Scientist: A helical tryptophan, with a phenylalanine next to it, marks the binding site on our target, an SRPBCC family protein from Pseudomonadota. The binder is a 75-residue minibinder with three helices.

The target sequence: MNPSTSPSPLQDPHADAEPMGQVTAPATVRIERLLPGTPERLWSYLVESDQRALWLAGGPMEPRVGGRYTLHFKHEDLSPTVEPAPAPAELCSDGDIGEHGGTVLEWHPPQRLVLSWPEPAGAPPSQVVFELAPAEGDRVRLTITHSRLASRNSMLSVSGGWHTHIGVLVDRLAGRTPRPFWSSFQRMKQAYEPVVTAAWR

The starting binder: GPMTPLERATDLADRFYEAMDNMDPQGEDVELLRQLKRALKKLTKEERMGFAYMLRMNIDAFIISLAEAKAAGIQ

Modelled complex:
Amino acid sequence: MNPSTSPSPLQDPHADAEPMGQVTAPATVRIERLLPGTPERLWSYLVESDQRALWLAGGPMEPRVGGRYTLHFKHEDLSPTVEPAPAPAELCSDGDIGEHGGTVLEWHPPQRLVLSWPEPAGAPPSQVVFELAPAEGDRVRLTITHSRLASRNSMLSVSGGWHTHIGVLVDRLAGRTPRPFWSSFQRMKQAYEPVVTAAWR
Amino acid sequence: GPMTPLERATDLADRFYEAMDNMDPQGEDVELLRQLKRALKKLTKEERMGFAYMLRMNIDAFIISLAEAKAAGIQ
Repeated sequence: MNPSTSPSPLQDPHADAEPMGQVTAPATVRIERLLPGTPERLWSYLVESDQRALWLAGGPMEPRVGGRYTLHFKHEDLSPTVEPAPAPAELCSDGDIGEHGGTVLEWHPPQRLVLSWPEPAGAPPSQVVFELAPAEGDRVRLTITHSRLASRNSMLSVSGGWHTHIGVLVDRLAGRTPRPFWSSFQRMKQAYEPVVTAAWR
Repeated sequence: GPMTPLERATDLADRFYEAMDNMDPQGEDVELLRQLKRALKKLTKEERMGFAYMLRMNIDAFIISLAEAKAAGIQ
């Protein structure tokens, strides 16, 4: 048995487990992750307010096509790690700016959820598809496909956002302290910037 | 004709995103955010929802830049 060669300090073994999302069509990004658990358990992390609040946002979601959902983003609550810039309470705290919501377009537990996603400037809503498929080793493949994005800025924000939010979910499911949200998001936004900008040329 | 409330909020948000690209935390950037917040209050709830996610995801990068500048003694 050859003793394993330790990775160099410059290699990150998490990079293979957290691959970058891909632009798969115009105005469309897709991110895949292998998560521990079952489709039924991970479905509850998509649709139950208290469980969704651990990684994305709490809020009600009516369990039917045509139902309404609301997301109450509180990004500062996703990790106990205090970051140097607290939420900008005077400009964008929990008030009207913190609410997000839309319509349930498909409801197929425990495999598929489709939501409309509001876009700024009066643009038509974009669409986000969550899919859960069993994978080997008591894992589930989560796929998030966000399509019909209205702008470069929307695509960049959701690409970095989904990547980072899923990372928080990964940490929680592994029993680790969740990564700090805002510094992680800044790194992911920077990482996605070239791919997203190229897609909008 | 004059800008509608939605057009003004859109213009202010676009200018905020451009200011964030420079990573230059000056006082006029804070005033731009205040103008944007006032403009958002003139929108319907549904129109505000369209901005909510993007603005939250981008405003904290600006605040971190201000905190870093203050720690470095730039202000």

Colleague: The structures, and the direction of every change in binding, are computed predictions that no measurement has confirmed. Each candidate is compared with the parent sequence, meaning the best design so far.

Scientist: What happens with Met54→Asn and Ile63→Arg together, in the binder's third helix?

Colleague: Met54 lies against the target's Pro120, Asn153 and Ser154, and Ile63 against its Pro88. The modelled interaction gets stronger, and both substitutions enter the parent sequence. Asn54 hydrogen-bonds to Ser154, while Arg63 contacts target Pro86 and Leu91 and hydrogen-bonds to the Leu91 backbone. Polar groups may suit these spots, but neither substitution can be credited alone.

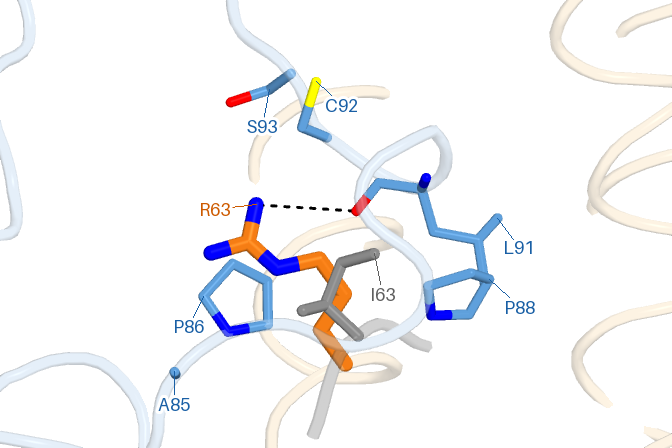
Ile63→Arg near target Pro86, Pro88 and Leu91, with the old side chain gray, the new one orange and target residues blue. Throughout, dashed lines are the polar contacts of just the one model drawn; the description keeps to bonds found in a majority of the models.

Scientist: How about Phe51→Tyr with Met57→Ser, in the same helix?

Colleague: Phe51 rests on target Pro120, and Met57 nestles among target Ser157, Phe181, Trp182 and Phe185. This pair weakens the modelled interaction and is dropped. Tyr51 keeps Pro120 and adds a hydrogen bond to the target's Ala121 backbone, but Ser57 reaches only Trp182 and Phe185. A small polar residue probably fills that aromatic patch poorly, though the two effects are not separated.

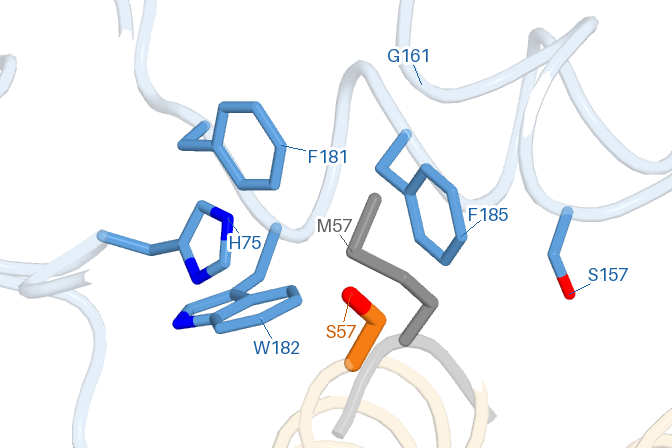
Met57→Ser among target Ser157, Phe181, Trp182 and Phe185.

Scientist: What does Leu33→Trp do in the second helix?

Colleague: Leu33 touches target Leu91. The modelled interaction stays about the same, so the parent sequence keeps leucine. Trp33 spans target Leu91 and Ile97, but binder Leu40 loses Ile97, and binder Lys37 loses its hydrogen bond to the target's Cys92 backbone. The gains and losses may cancel.

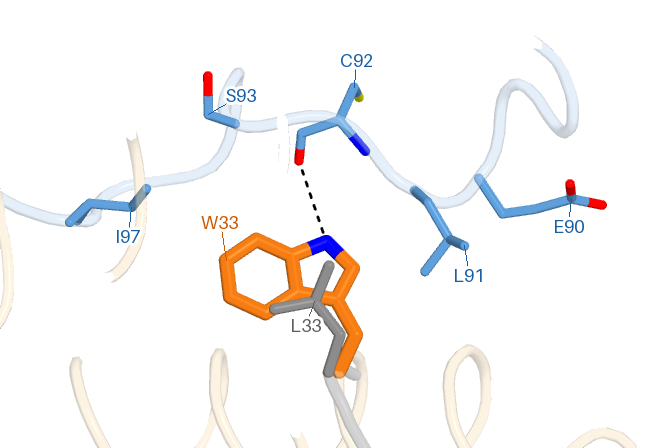
Leu33→Trp beside target Glu90, Leu91 and Ile97.

Scientist: And Asp60→Gly, in the third helix?

Colleague: Asp60 contacts target Trp182 and hydrogen-bonds to Ser93, with the target's Glu76 close by. The modelled interaction gets much stronger, and Gly60 is carried forward. Glycine only grazes Trp182, so the likely benefit is relief from repulsion between the negative charges of Asp60 and Glu76. That apparently outweighs glycine's usual cost in a helix. Elsewhere, binder Asp21 gains a salt bridge to target Lys189.

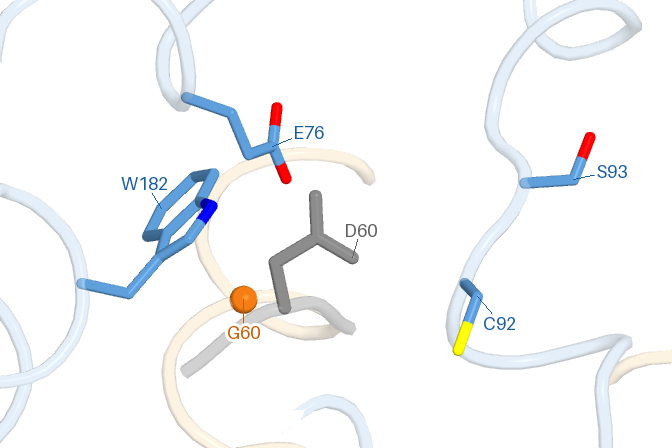
Asp60→Gly near target Glu76, Ser93 and Trp182.

Scientist: What about Ala52→Ser, earlier in that helix?

Colleague: Ala52 skims the target's loop from Ile97 to His100. There is little change in the modelled interaction, and alanine stays. Ser52 hydrogen-bonds to the Gly98 backbone and meets His100, but the new bond may merely replace one with water.

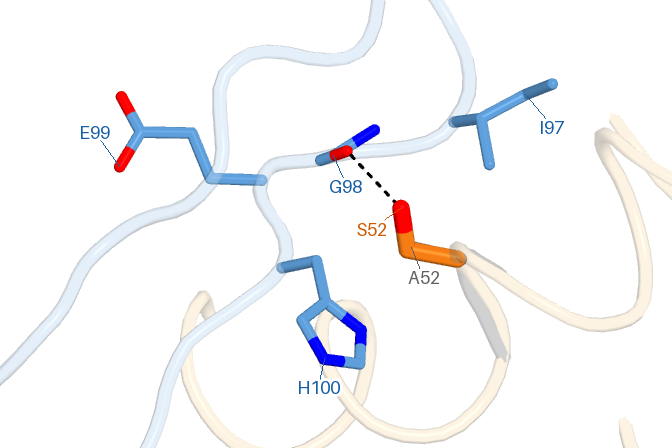
Ala52→Ser alongside target Ile97, Gly98, Glu99 and His100.

Scientist: How does Asp21→Glu fare in the first helix?

Colleague: Asp21 forms salt bridges with target Arg152 and Lys189, near the negatively charged Glu193. The modelled interaction holds level, and the candidate is set aside. Glu21 keeps the Arg152 bridge, loses the Lys189 one and remains near Glu193, suggesting that the exact pairing here matters little.

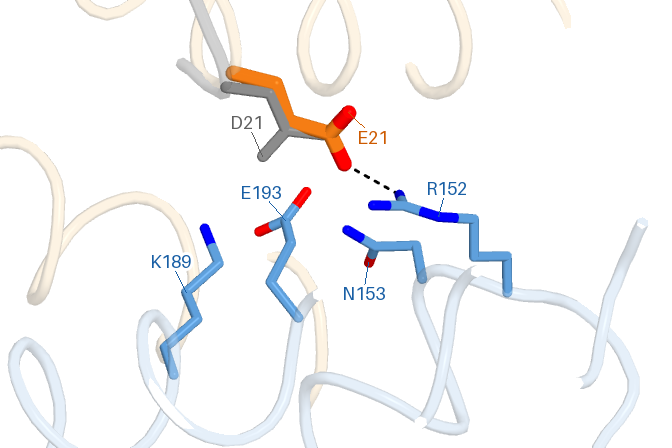
Asp21→Glu with target Arg152, Lys189 and Glu193.

Scientist: What does Leu33→Trp do in the current parent sequence?

Colleague: Here Leu33 lies against target Glu90. The modelled interaction gets stronger, and Trp33 is kept. It contacts target Glu90, Leu91 and Ile97 and hydrogen-bonds to the Glu90 backbone, while binder Lys37 gives up its own bond there. Tryptophan offers both a broad face and a hydrogen-bond donor. Only Gly60 distinguishes this candidate from the earlier Trp33 one, so it may let the binder settle where the ring can use both.

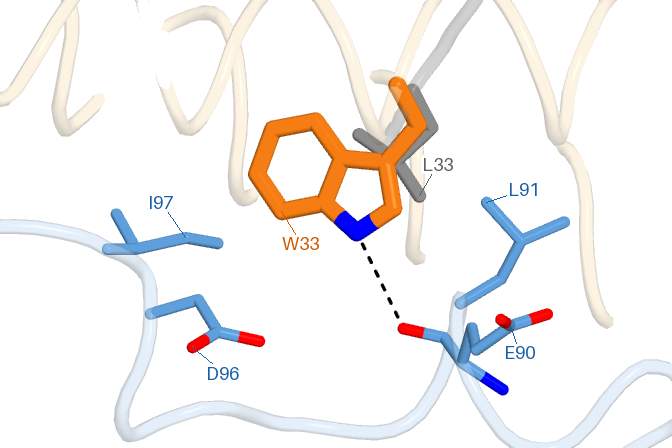
Leu33→Trp near target Glu90, Leu91, Asp96 and Ile97.

Scientist: And Phe51→Trp, in the third helix?

Colleague: Phe51 sits on target Pro120. The modelled interaction is essentially unchanged, so phenylalanine remains. Trp51 extends to target Ala121 as well, but the smaller ring probably already covers the useful surface.

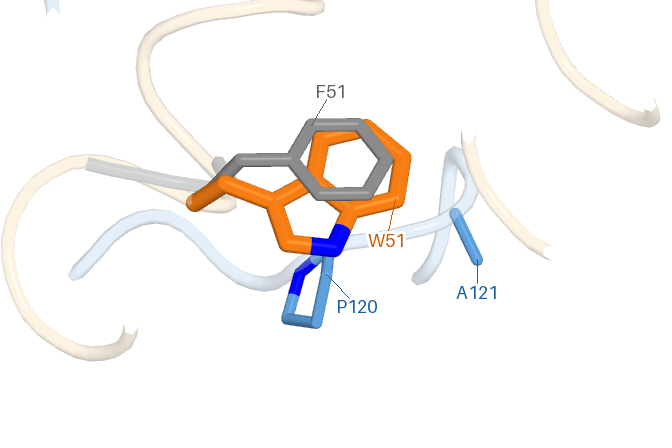
Phe51→Trp beside target Pro120 and Ala121.

Scientist: What comes of Asn58→His, further along?

Colleague: Asn58 hydrogen-bonds to target Asn153, Ser157 and Lys189. Histidine leaves the modelled interaction about where it is and is not adopted. It bonds to Ser157 and the Asn153 backbone and leans on Lys189, so it seems to do a similar polar job.

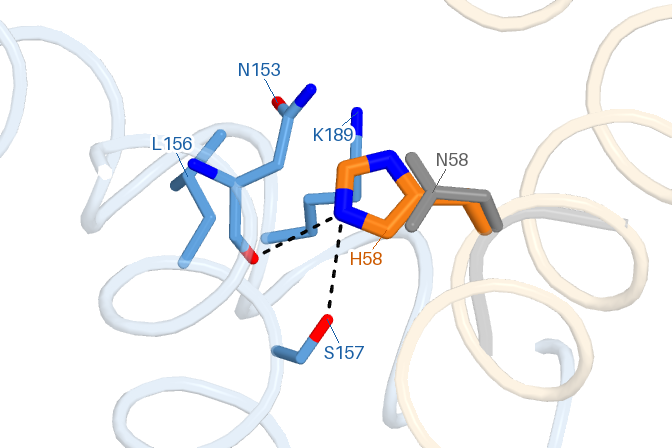
Asn58→His among target Asn153, Ser157 and Lys189.

Scientist: What about Phe16→Leu, in the first helix?

Colleague: Phe16 touches target Leu91. The modelled interaction hardly moves, and the parent sequence stands. Leu16 makes no lasting contact with the target, which suggests that the ring's contact is dispensable.

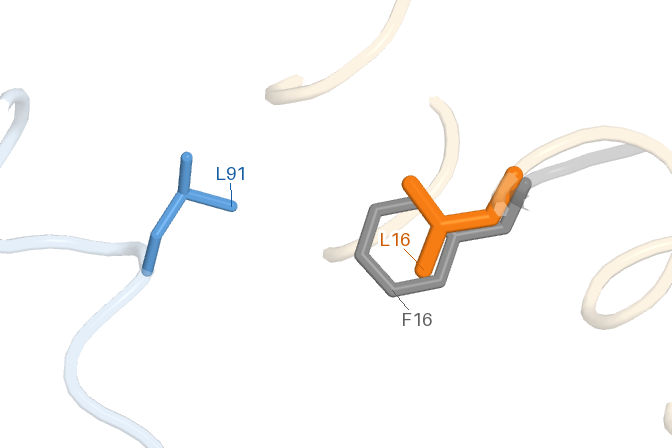
Phe16→Leu near target Leu91.

Scientist: Suppose Val30→Arg in the second helix comes with Leu55→Gly in the third?

Colleague: Val30 contacts target Pro88 and Glu90, while Leu55 just brushes target Ile97. The modelled interaction gets much weaker, and both are discarded. This candidate cannot be placed reliably on the target, so there are no new contacts to explain the result. Arginine might crowd the surface, or glycine might loosen the helix and the binder's core.

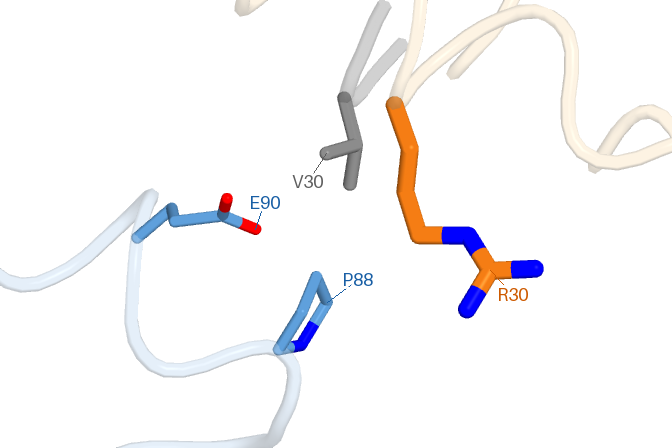
Val30→Arg near target Pro88 and Glu90, with the candidate superimposed on the earlier design's pose.

Scientist: What does Asn54→Ser do in the third helix?

Colleague: Asn54 sits against target Ser154 and hydrogen-bonds to it. The modelled interaction is about as strong as before, and asparagine stays. Ser54 makes only glancing contact with target Asn153, Ser154 and Ser157. The hydrogen bond therefore looks inessential, and the first candidate's gain may owe more to Arg63 or to removing methionine.

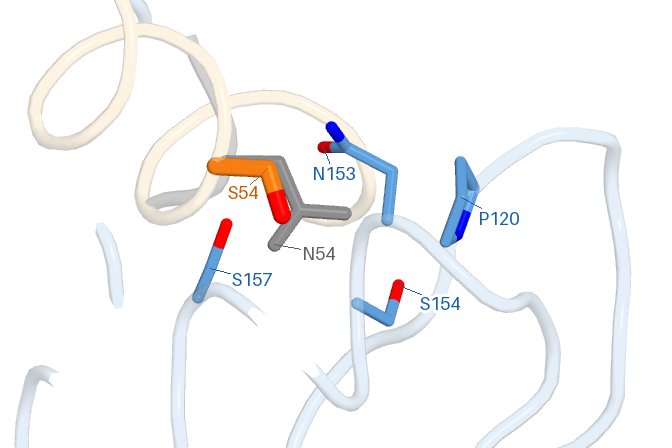
Asn54→Ser with target Pro120, Asn153, Ser154 and Ser157.

Scientist: And Glu68→Gln, toward that helix's far end?

Colleague: Glu68 hydrogen-bonds to target Gln186. No real shift appears in the modelled interaction, so glutamate is retained. Gln68 bonds to the same partner, which implies that the charge is unnecessary.

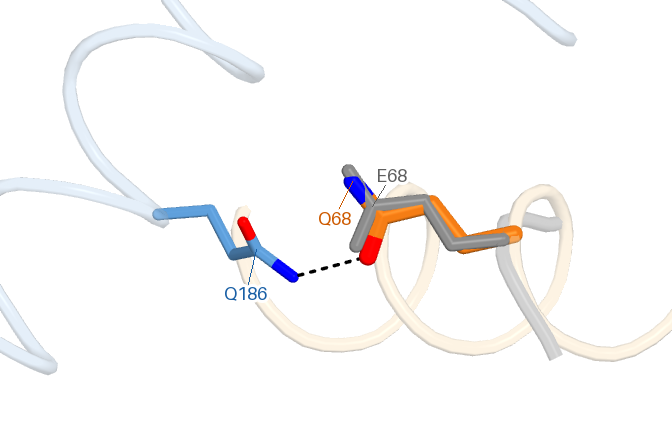
Glu68→Gln beside target Gln186.

Scientist: How about the charge reversal Arg34→Glu, in the second helix?

Colleague: Arg34 forms a salt bridge with target Glu90. The modelled interaction remains much the same, and the parent sequence keeps arginine. Glu34 has only faint contact with Glu90. Water may screen these charges enough that the bridge contributes little.

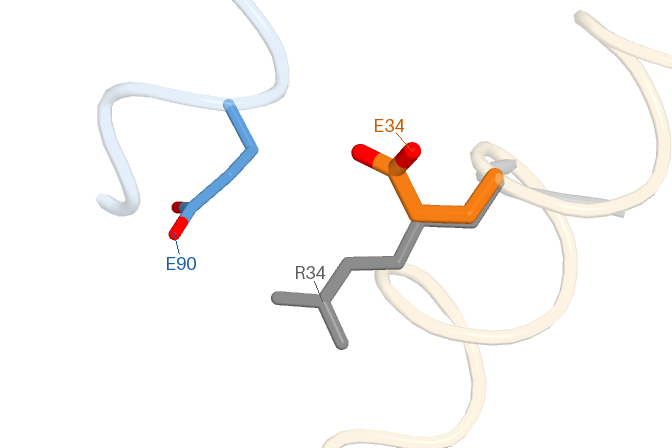
Arg34→Glu near target Glu90.

Scientist: What happens with Phe16→Tyr in the first helix plus Ala61→Ile in the third?

Colleague: Phe16 meets target Leu91, and Ala61 lies against target Phe185 and Gln186. The modelled interaction gets weaker, so neither is kept. Tyr16 has no stable target contact, Ile61 additionally reaches target Lys189, and binder Trp33 loses its hydrogen bond to the Glu90 backbone. Since Leu16 gives up Leu91 harmlessly, the bulkier isoleucine may be nudging the binder out of position, though tyrosine could also be responsible.

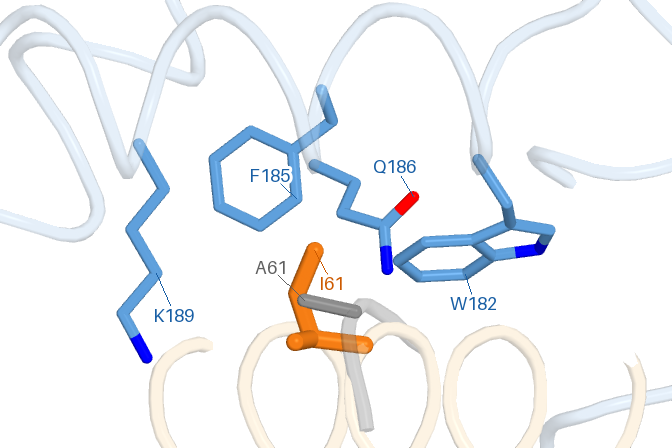
Ala61→Ile among target Trp182, Phe185, Gln186 and Lys189.

Scientist: What about Asp21→Asn, in the first helix?

Colleague: Asp21 now pairs with target Lys189. The modelled interaction is roughly unchanged, and aspartate stays. Neutral Asn21 scarcely reaches the lysine, again suggesting that this salt bridge adds little.

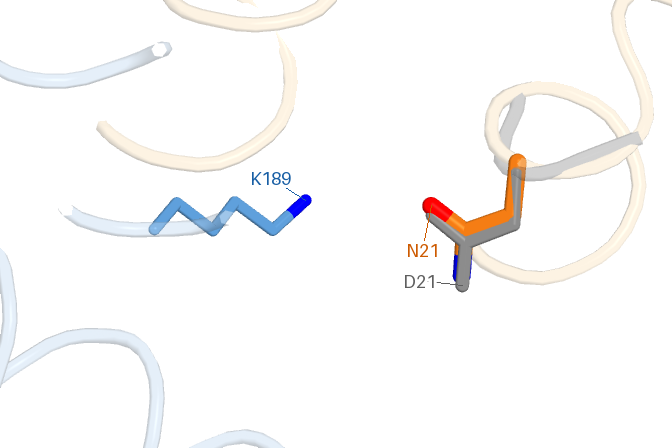
Asp21→Asn near target Lys189.

Scientist: And Thr44→Ser, in a binder loop?

Colleague: Thr44 has no persistent contact with the target. The modelled interaction holds steady, and threonine remains. Ser44 has none either, so this conservative substitution probably lies outside the interface.

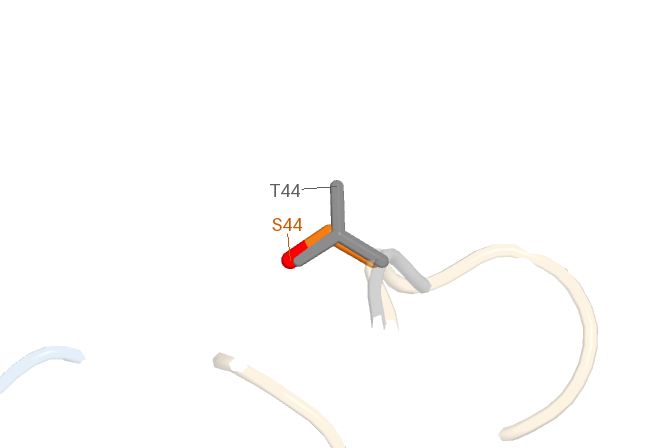
Thr44→Ser, with no target residue close enough to be drawn.

Scientist: Which design comes out best overall?

Colleague: The one carrying Leu33→Trp, Met54→Asn, Asp60→Gly and Ile63→Arg, whose modelled interaction is much stronger than the starting binder's.

Its sequence: GPMTPLERATDLADRFYEAMDNMDPQGEDVELWRQLKRALKKLTKEERMGFAYNLRMNIGAFRISLAEAKAAGIQ

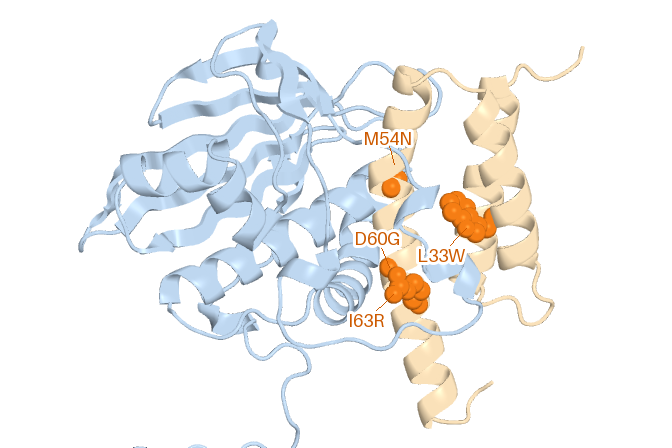
The whole final complex, with the target pale blue, the binder pale orange and side chains that differ from the start as orange spheres.

Scientist: So what does this target want from a binder?

Colleague: The predictions favor an interface carried mainly by the third helix. Binder Met57 supplies a long nonpolar side chain to target Phe181, Trp182 and Phe185, and Tyr53, which no candidate varies, sets its ring against target Phe73, Trp117 and Val158. Near target Glu76, they favor glycine over aspartate at position 60, and Arg63 ends up in a salt bridge with that glutamate. With Gly60 present, they also favor Trp33 against target Glu90, Leu91 and Ile97.

Binder position 51 accepts phenylalanine or tryptophan, and positions 54, 58 and 68 accept similar polar residues. The salt bridges from positions 21 and 34 appear optional.

The clearest thing to avoid is negative charge beside target Glu76. The predictions also caution against shrinking Met57, enlarging Ala61, or placing arginine at binder position 30 and glycine at 55, though those warnings all come from paired substitutions.